# Variants of a minibinder against translation initiation factor IF-3

Our target was translation initiation factor IF-3 from Mycoplasma mycoides subsp. mycoides SC.

Target sequence: MENRNRNSRPIKNQDPVNEFIRAHQVLVIDEDKQNLGVMSKRQALEIARSKNLDLYQVGVQPDGTVITRIVNFGKLKYEQQKKSKEAKKHQTKIENKEIRITVNIGKHDLETKARKAKEFLEEGSRVKVSLKFRGREVVYLDLGQQTLNNFFELVSDVGKMEKEAKLNGKFLDMYIVPKKN

Starting minibinder: SDEELIEEFEIEGLIWLGFFLEIKEILRETGHFSEKQAREFYDASMEWWRRREEDFLEWLREKNQ

This is the structural model for those sequences.
């Protein structure tokens, strides 16, 4: 028996988009991030079609209500691809002590990594704090910057920020150097 | 090429994560989610995507046989 996955994995018709959303009613958030409320899938599709946009399933509430977003997926995909190519062109290699964090790092883990950064700074090392966006998180630079600011506050007694955080591919990089005595 | 397919899939992942983060915040700010519900929604959404990554990689491996 031929594996169904062989021909259909990259095909968009398996994504929960437009007619492939399996729900009669959906919660709709429009392209301007407005919560339009719960409505029938038919109504949601008509709204998306009237705007030349797509209706995408982005989650399910605990009560089973399907959550959807109205979005131009092709435009977003094109813009992300363009950003990825630009990041590749400008990537540089840096030989520093490196600490990696994520956007949703928990408080305990953040504090643990900050203690390690303090150790490096006290040794006189330059520390690169690299926030890795897991897959798609890079579109939320503000949240990543906030997480890095929280990290920096934890080490600000022994280090100073050398440069503003800069996005490089999937990484938002901040550099911290020891404070001078 | 496989590299192009992987890159395209990663870009789609960036878009989906964007949806998860935005929906989480919108529904938390409008009162539809508690902080706990927002975390649960995000975690479930990331797990859903991780399963799609596994399926994609398995498909890619099978394609190259």
């Amino acid at each position: 028996m031929e594996n169904r996955n062989r021909n259909s994995r990259p095909i968009k018709n398996q994504d929960p988009v437009n007619e492939f959303i399996r729900a009669h009613q959906v919660l709709v958030i429009d392209e301007d991030k407005q919560n339009l409320g719960v409505m029938s899938k038919r109504q949601a599709l008509e709204i998306a079609r009237s705007k030349n946009l797509d209706l995408y399933q982005v989650g399910v509430q605990p009560d089973g209500t399907v959550i959807t977003r109205i979005v131009n997926f092709g435009k977003l995909k094109y813009e992300q691809q363009k950003k990825s190519k630009e990041a590749k062109k400008h990537q540089t290699k840096i030989e520093n002590k490196e600490i990696r964090i994520t956007v949703n790092i928990g408080k305990h883990d953040l504090e643990t990594k900050a203690r390690k950064a303090k150790e490096f700074l006290e040794e006189g090392s330059r520390v690169k704090v690299s926030l890795k966006f897991r897959g798609r998180e890079v579109v939320y630079l503000d949240l990543g910057q906030q997480t890095l600011n929280n990290f920096f506050e934890l080490v600000s007694d022994v280090g100073k920020m050398e440069k503003e955080a800069k996005l490089n591919g999937k990484f938002l990089d901040m550099y911290i150097v020891p404070k001078k005595n | 090429s496989d590299e192009e397919l992987i890159e395209e899939f990663e870009i789609e992942g960036l878009i989906w994560l964007g949806f998860f983060l935005e929906i989480k915040e919108i529904l938390r700010e409008t009162g539809h989610f508690s902080e706990k519900q927002a975390r649960e929604f995000y975690d479930a959404s990331m797990e859903w995507w991780r399963r799609r990554e596994e399926d994609f990689l398995e498909w890619l491996r099978e394609k190259n046989q």

Every structure and every change in binding that I describe was computed from a model of the interface, not measured.

## Ile26→Arg

Incorporating Ile26→Arg was predicted to reduce affinity sharply. Ile26, in the binder's first helix, had rested against the target's Ile29 and Lys33. With arginine there, the binder could not be placed reliably, so I had no new contacts to inspect. Perhaps a positive charge was unwelcome beside that lysine. The starting design remained the current lead.

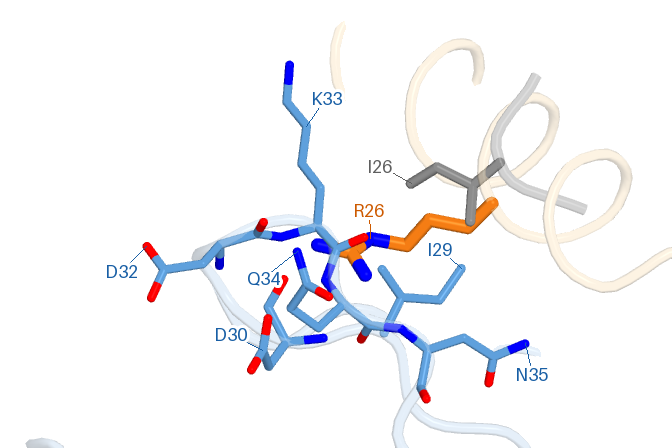
Ile26→Arg overlaid on the earlier pose, with the old side chain gray, the new one orange, and target residues including Ile29 and Lys33 blue. The close-ups each come from a single predicted structure, whose polar contacts are dashed; the text counts only contacts that most of the models share.

## Glu8→Asp/Phe20→Met

My guess from the modelling was that Glu8→Asp/Phe20→Met strengthened binding greatly. In the first helix, the shorter Asp8 gave up a salt bridge to target Lys77, and Met20 only grazed target Val58, where phenylalanine had packed. But the binder shifted: its Trp16 gained a hydrogen bond to the Val58 backbone, and its Phe41 and Ala44 met target Val60. That reseating may explain the gain, though I could credit neither swap alone. This variant became the current lead.

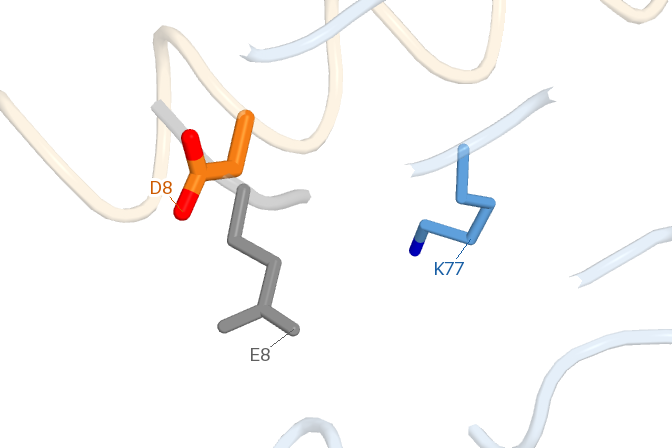
Glu8→Asp, shown with target Lys77.

## Met20→Phe/Asp43→Leu

With Met20→Phe/Asp43→Leu, predicted binding weakened greatly. Phe20 only brushed target Val58, as methionine had, and position 43 in the second helix lost a faint contact with target Arg136. The binder moved, and its Trp16 lost the backbone hydrogen bond. Since that bond had appeared when Phe20 left, I suspected that the rigid ring hindered seating, but it was never swapped alone. Neither change was kept.

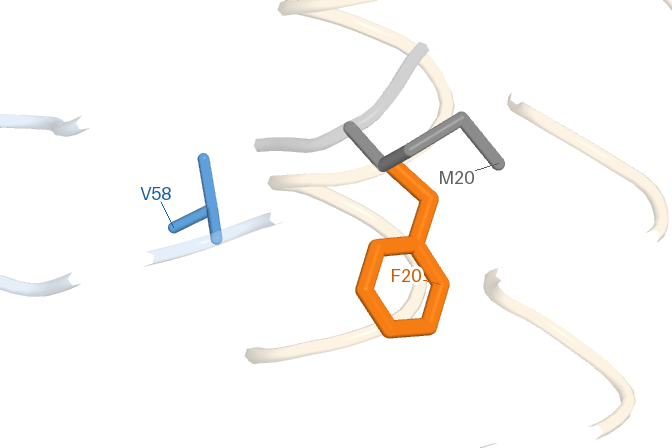
Met20→Phe, shown with target Val58.

## Ile11→Lys

Incorporating Ile11→Lys was expected to leave affinity about the same. Isoleucine in the first helix had lain against target Gln80 and Ser84, whereas lysine, in a shifted pose, scarcely reached Gln81. Apparently that packing could be spared. The current lead kept its isoleucine.

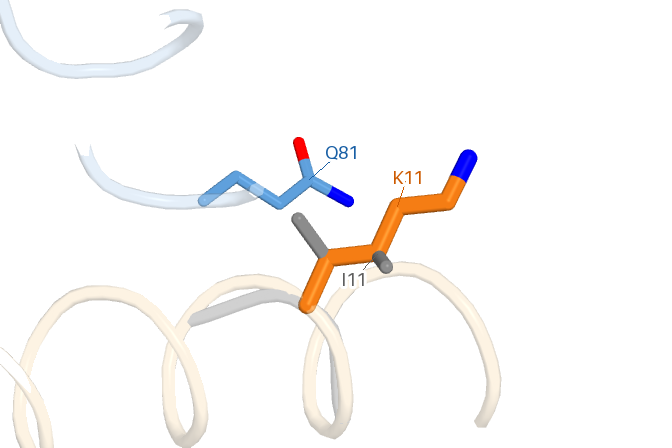
Ile11→Lys near target Gln81, with the old binder superimposed on the new pose.

## Glu53→Asp

My reading of the prediction was that Glu53→Asp weakened binding. Glu53, in the second helix, had no stable partner on the target, while aspartate formed a salt bridge with target Arg136. The contacts did not explain the loss, a reminder that a new salt bridge need not help. The swap was dropped.

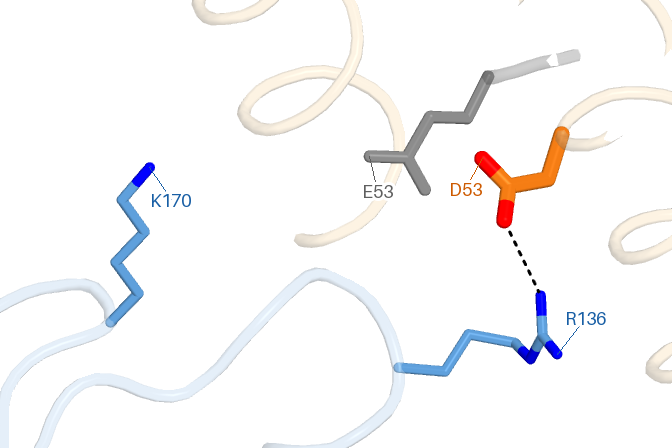
Glu53→Asp, shown with target Arg136 and Lys170.

## Ile11→His/Arg52→His

With Ile11→His/Arg52→His, computed binding fell steeply. His11 still met target Gln80 but traded Ser84 for Gln81. In the second helix, His52 preserved arginine's hydrogen bond to the backbone of target Gln14 but lost the packing against Pro16. Because position 11 had tolerated lysine, I leaned toward the missing arginine as the cause, although histidine might have hurt at either site. The current lead stood.

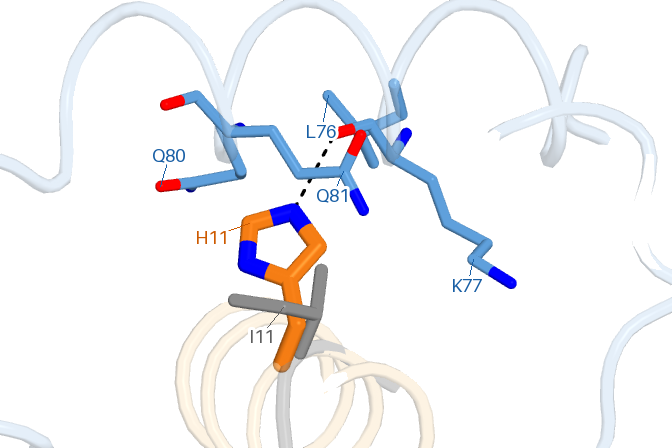
Ile11→His near target Gln80 and Gln81, with the old binder superimposed on the new pose.

## Ile15→Leu/His32→Tyr

Incorporating Ile15→Leu/His32→Tyr was predicted to boost affinity. In the first helix, Leu15 kept isoleucine's contact with target Lys77 and exchanged Gln80 for Phe73. In the binder's loop, histidine had only skimmed target Asn35, while tyrosine settled against Leu27 on a target strand. The larger ring plausibly covered that hydrophobic side chain better, but either swap could have contributed. Both went into the current lead.

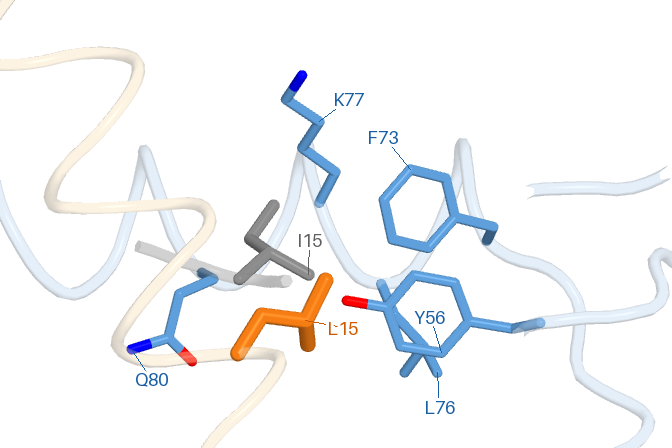
Ile15→Leu, shown with target Phe73, Leu76, Lys77 and Gln80.

## Ile23→Thr

My guess, going by the model, was that Ile23→Thr strengthened binding. This first-helix isoleucine had touched Ile29, Val58 and Arg69 on the target's strands. Threonine let go of Ile29, held the others and added a hydrogen bond to Arg69, which the binder's Phe19 now reached too. A side chain with both a methyl and a hydroxyl seemed well suited to a spot where greasy and charged surfaces met. This variant became the current lead.

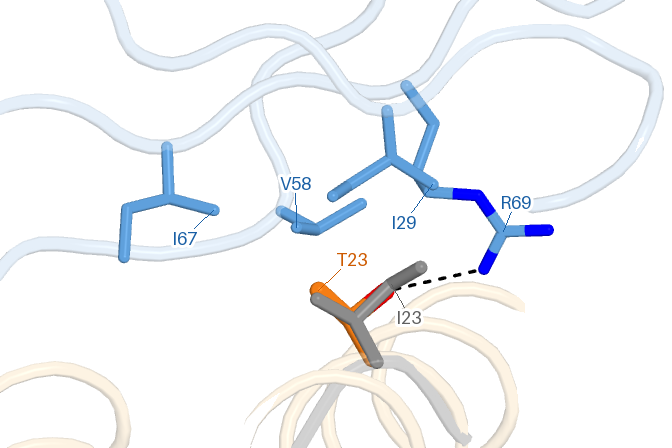
Ile23→Thr among target Ile29, Val58, Ile67 and Arg69, with the old binder superimposed on the new pose.

## Trp16→Phe/Ser45→Ala

With Trp16→Phe/Ser45→Ala, modelled binding weakened severely. Trp16 in the first helix and Ser45 in the second had hydrogen-bonded to the target backbone at Val58 and Val60, respectively. Their replacements lacked side-chain donors, and those bonds vanished. Phe16 still leaned on Val58, and a backbone hydrogen bond to target Tyr56 appeared, apparently without compensating. I could not divide the loss between the swaps, and neither was kept.

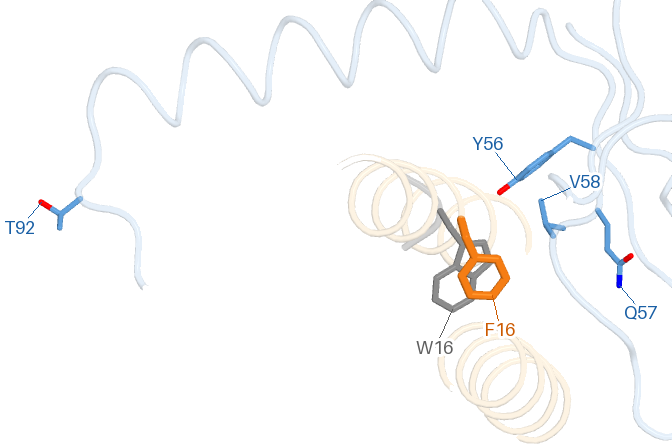
Trp16→Phe, shown with target Tyr56, Gln57 and Val58.

## Ile6→Val/Phe33→Asn

Incorporating Ile6→Val/Phe33→Asn was not expected to alter affinity much. Position 6, in the first helix, made no lasting target contact either way. In the loop, Phe33 had covered target Gln61 and Ile67, and asparagine instead hydrogen-bonded to Gln61. The polar contact may have offset the lost packing. The current lead was unchanged.

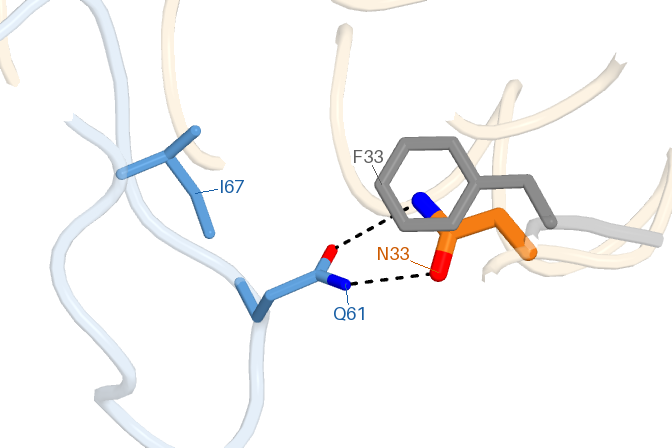
Phe33→Asn, shown with target Gln61 and Ile67.

## Leu14→Lys/Ala44→Ser

My reading was that Leu14→Lys/Ala44→Ser left predicted binding essentially unchanged. Leu14, in the first helix, had no settled target contact, and lysine only grazed target Gln80. In the second helix, Ser44 retained alanine's packing against target Val60 and Pro62 and added a hydrogen bond to the Val60 backbone. Another small residue seemed to fit there, but neither swap went forward.

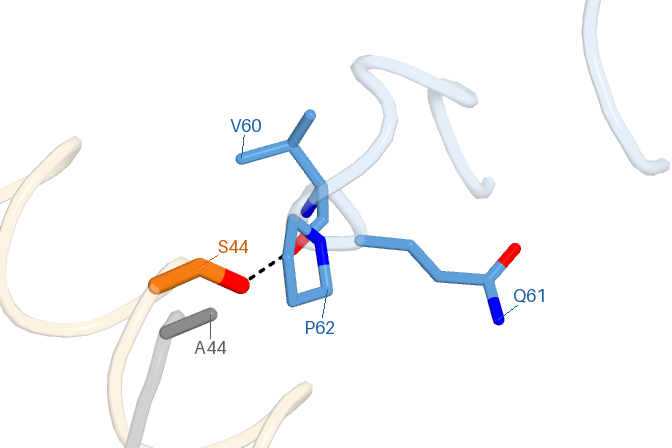
Ala44→Ser, shown with target Val60, Gln61 and Pro62.

## Phe41→Asp/Arg50→His

With Phe41→Asp/Arg50→His, predicted binding dropped sharply. Both sat in the second helix. Phe41 had spread across target Gly59, Val60 and Ile67, whereas aspartate made only glancing contacts. Position 50 went from no stable contact to brushing target Arg126. The likelier cause, I thought, was replacing a broad ring with a short, charged group on a hydrophobic patch. The variant was set aside.

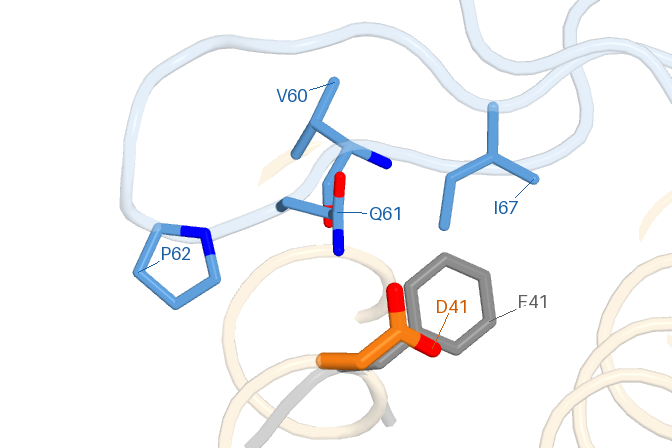
Phe41→Asp near target Val60, Gln61, Pro62 and Ile67, with the old binder superimposed on the new pose.

## Arg50→Glu/Arg52→Trp

Incorporating Arg50→Glu/Arg52→Trp reduced computed affinity. Position 50 had no steady partner before or after. Trp52 lay along the target loop from Gln14 to Pro16 but lacked arginine's hydrogen bond to the Gln14 backbone, and the binder's Trp48 slipped off target Gly59. Wider packing perhaps could not repay those losses, though the change in charge might also have mattered. The current lead kept both arginines.

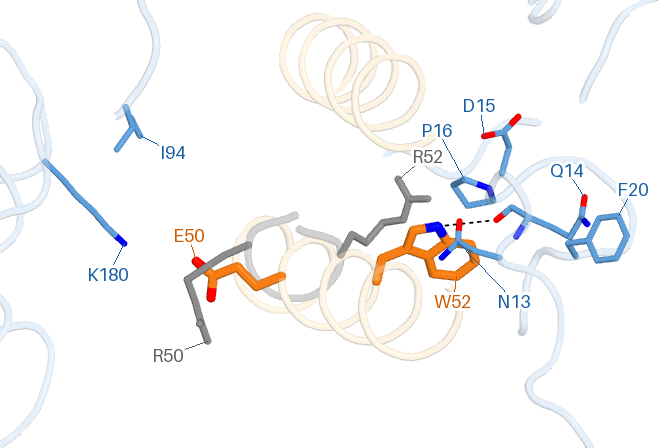
Arg50→Glu/Arg52→Trp, shown with target residues including Gln14, Asp15 and Pro16.

## Thr23→Val/Trp48→Leu

My guess from the calculation was that Thr23→Val/Trp48→Leu weakened binding. Valine, shaped like threonine but without the hydroxyl, regained target Ile29 and lost the hydrogen bond to Arg69. Trp48, in the second helix, had spanned target Pro16, Gln57, Gly59 and Val60, while the smaller leucine reached only Val60. Either loss could have been responsible, and neither swap was retained.

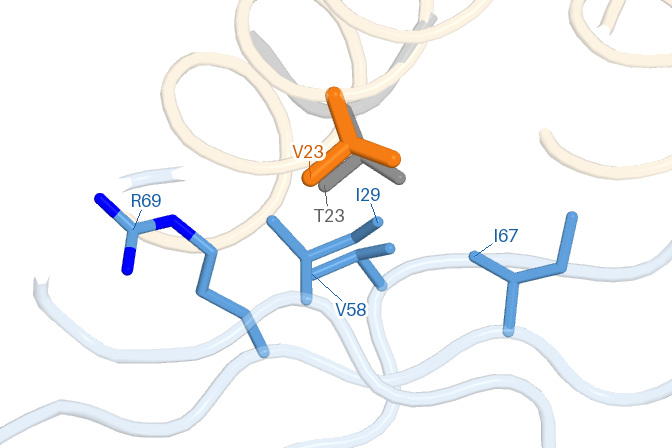
Thr23→Val among target Ile29, Val58, Ile67 and Arg69, with the old binder superimposed on the new pose.

## Leu15→Gln

With Leu15→Gln, modelled binding held steady. In the current lead, Leu15 had come to rest on target Leu76. Glutamine kept that contact and added packing and a hydrogen bond with Gln80, but the binder shifted and its Glu12 lost a salt bridge to target Lys77. Gains and losses may have cancelled, and leucine stayed.

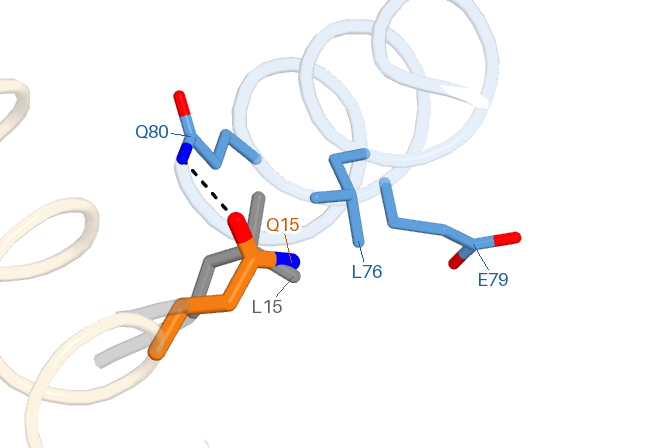
Leu15→Gln, shown with target Leu76, Glu79 and Gln80.

## Glu8→Asp/Ile15→Leu/Phe20→Met/Ile23→Thr/His32→Tyr

The best design overall carried these swaps. It was predicted to bind far better than the start, and its interface was modelled with confidence.

Final sequence: SDEELIEDFEIEGLLWLGFMLETKEILRETGYFSEKQAREFYDASMEWWRRREEDFLEWLREKNQ

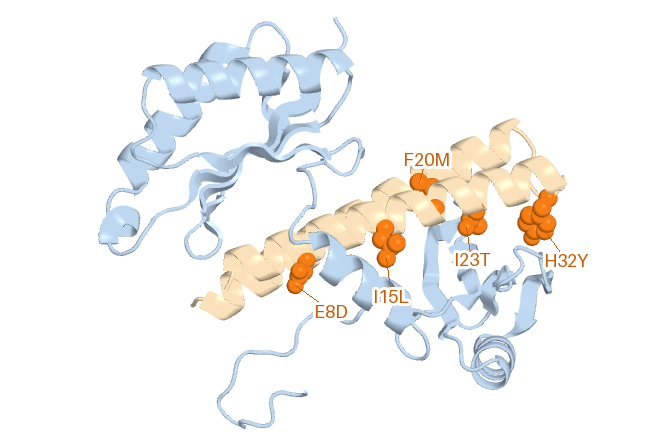
The final complex, with the target pale blue, the binder pale orange and side chains that differ from the start as orange spheres.

So what did this target want? The predictions favored hydrophobic cover over its strands, supplied by the binder's Phe19, Leu27, Phe41 and Trp48. They also favored hydrogen bonds to the target backbone from Trp16, Ser45 and Arg52, although the evidence came from paired swaps. The clearest single gain was a small, hydroxyl-bearing threonine at binder position 23, facing target Arg69. Flexible Met20 and aromatic Tyr32 each belonged to a favored pair, while binder positions 11, 14, 15, 33 and 44 tolerated certain polar replacements.

As for what to avoid, the predictions went against arginine at binder position 26 and aspartate at 53. They also disfavored variants that restored phenylalanine at 20, put a charge at 41, shrank Trp48, replaced Arg52, or removed the side-chain donors at 16 and 45.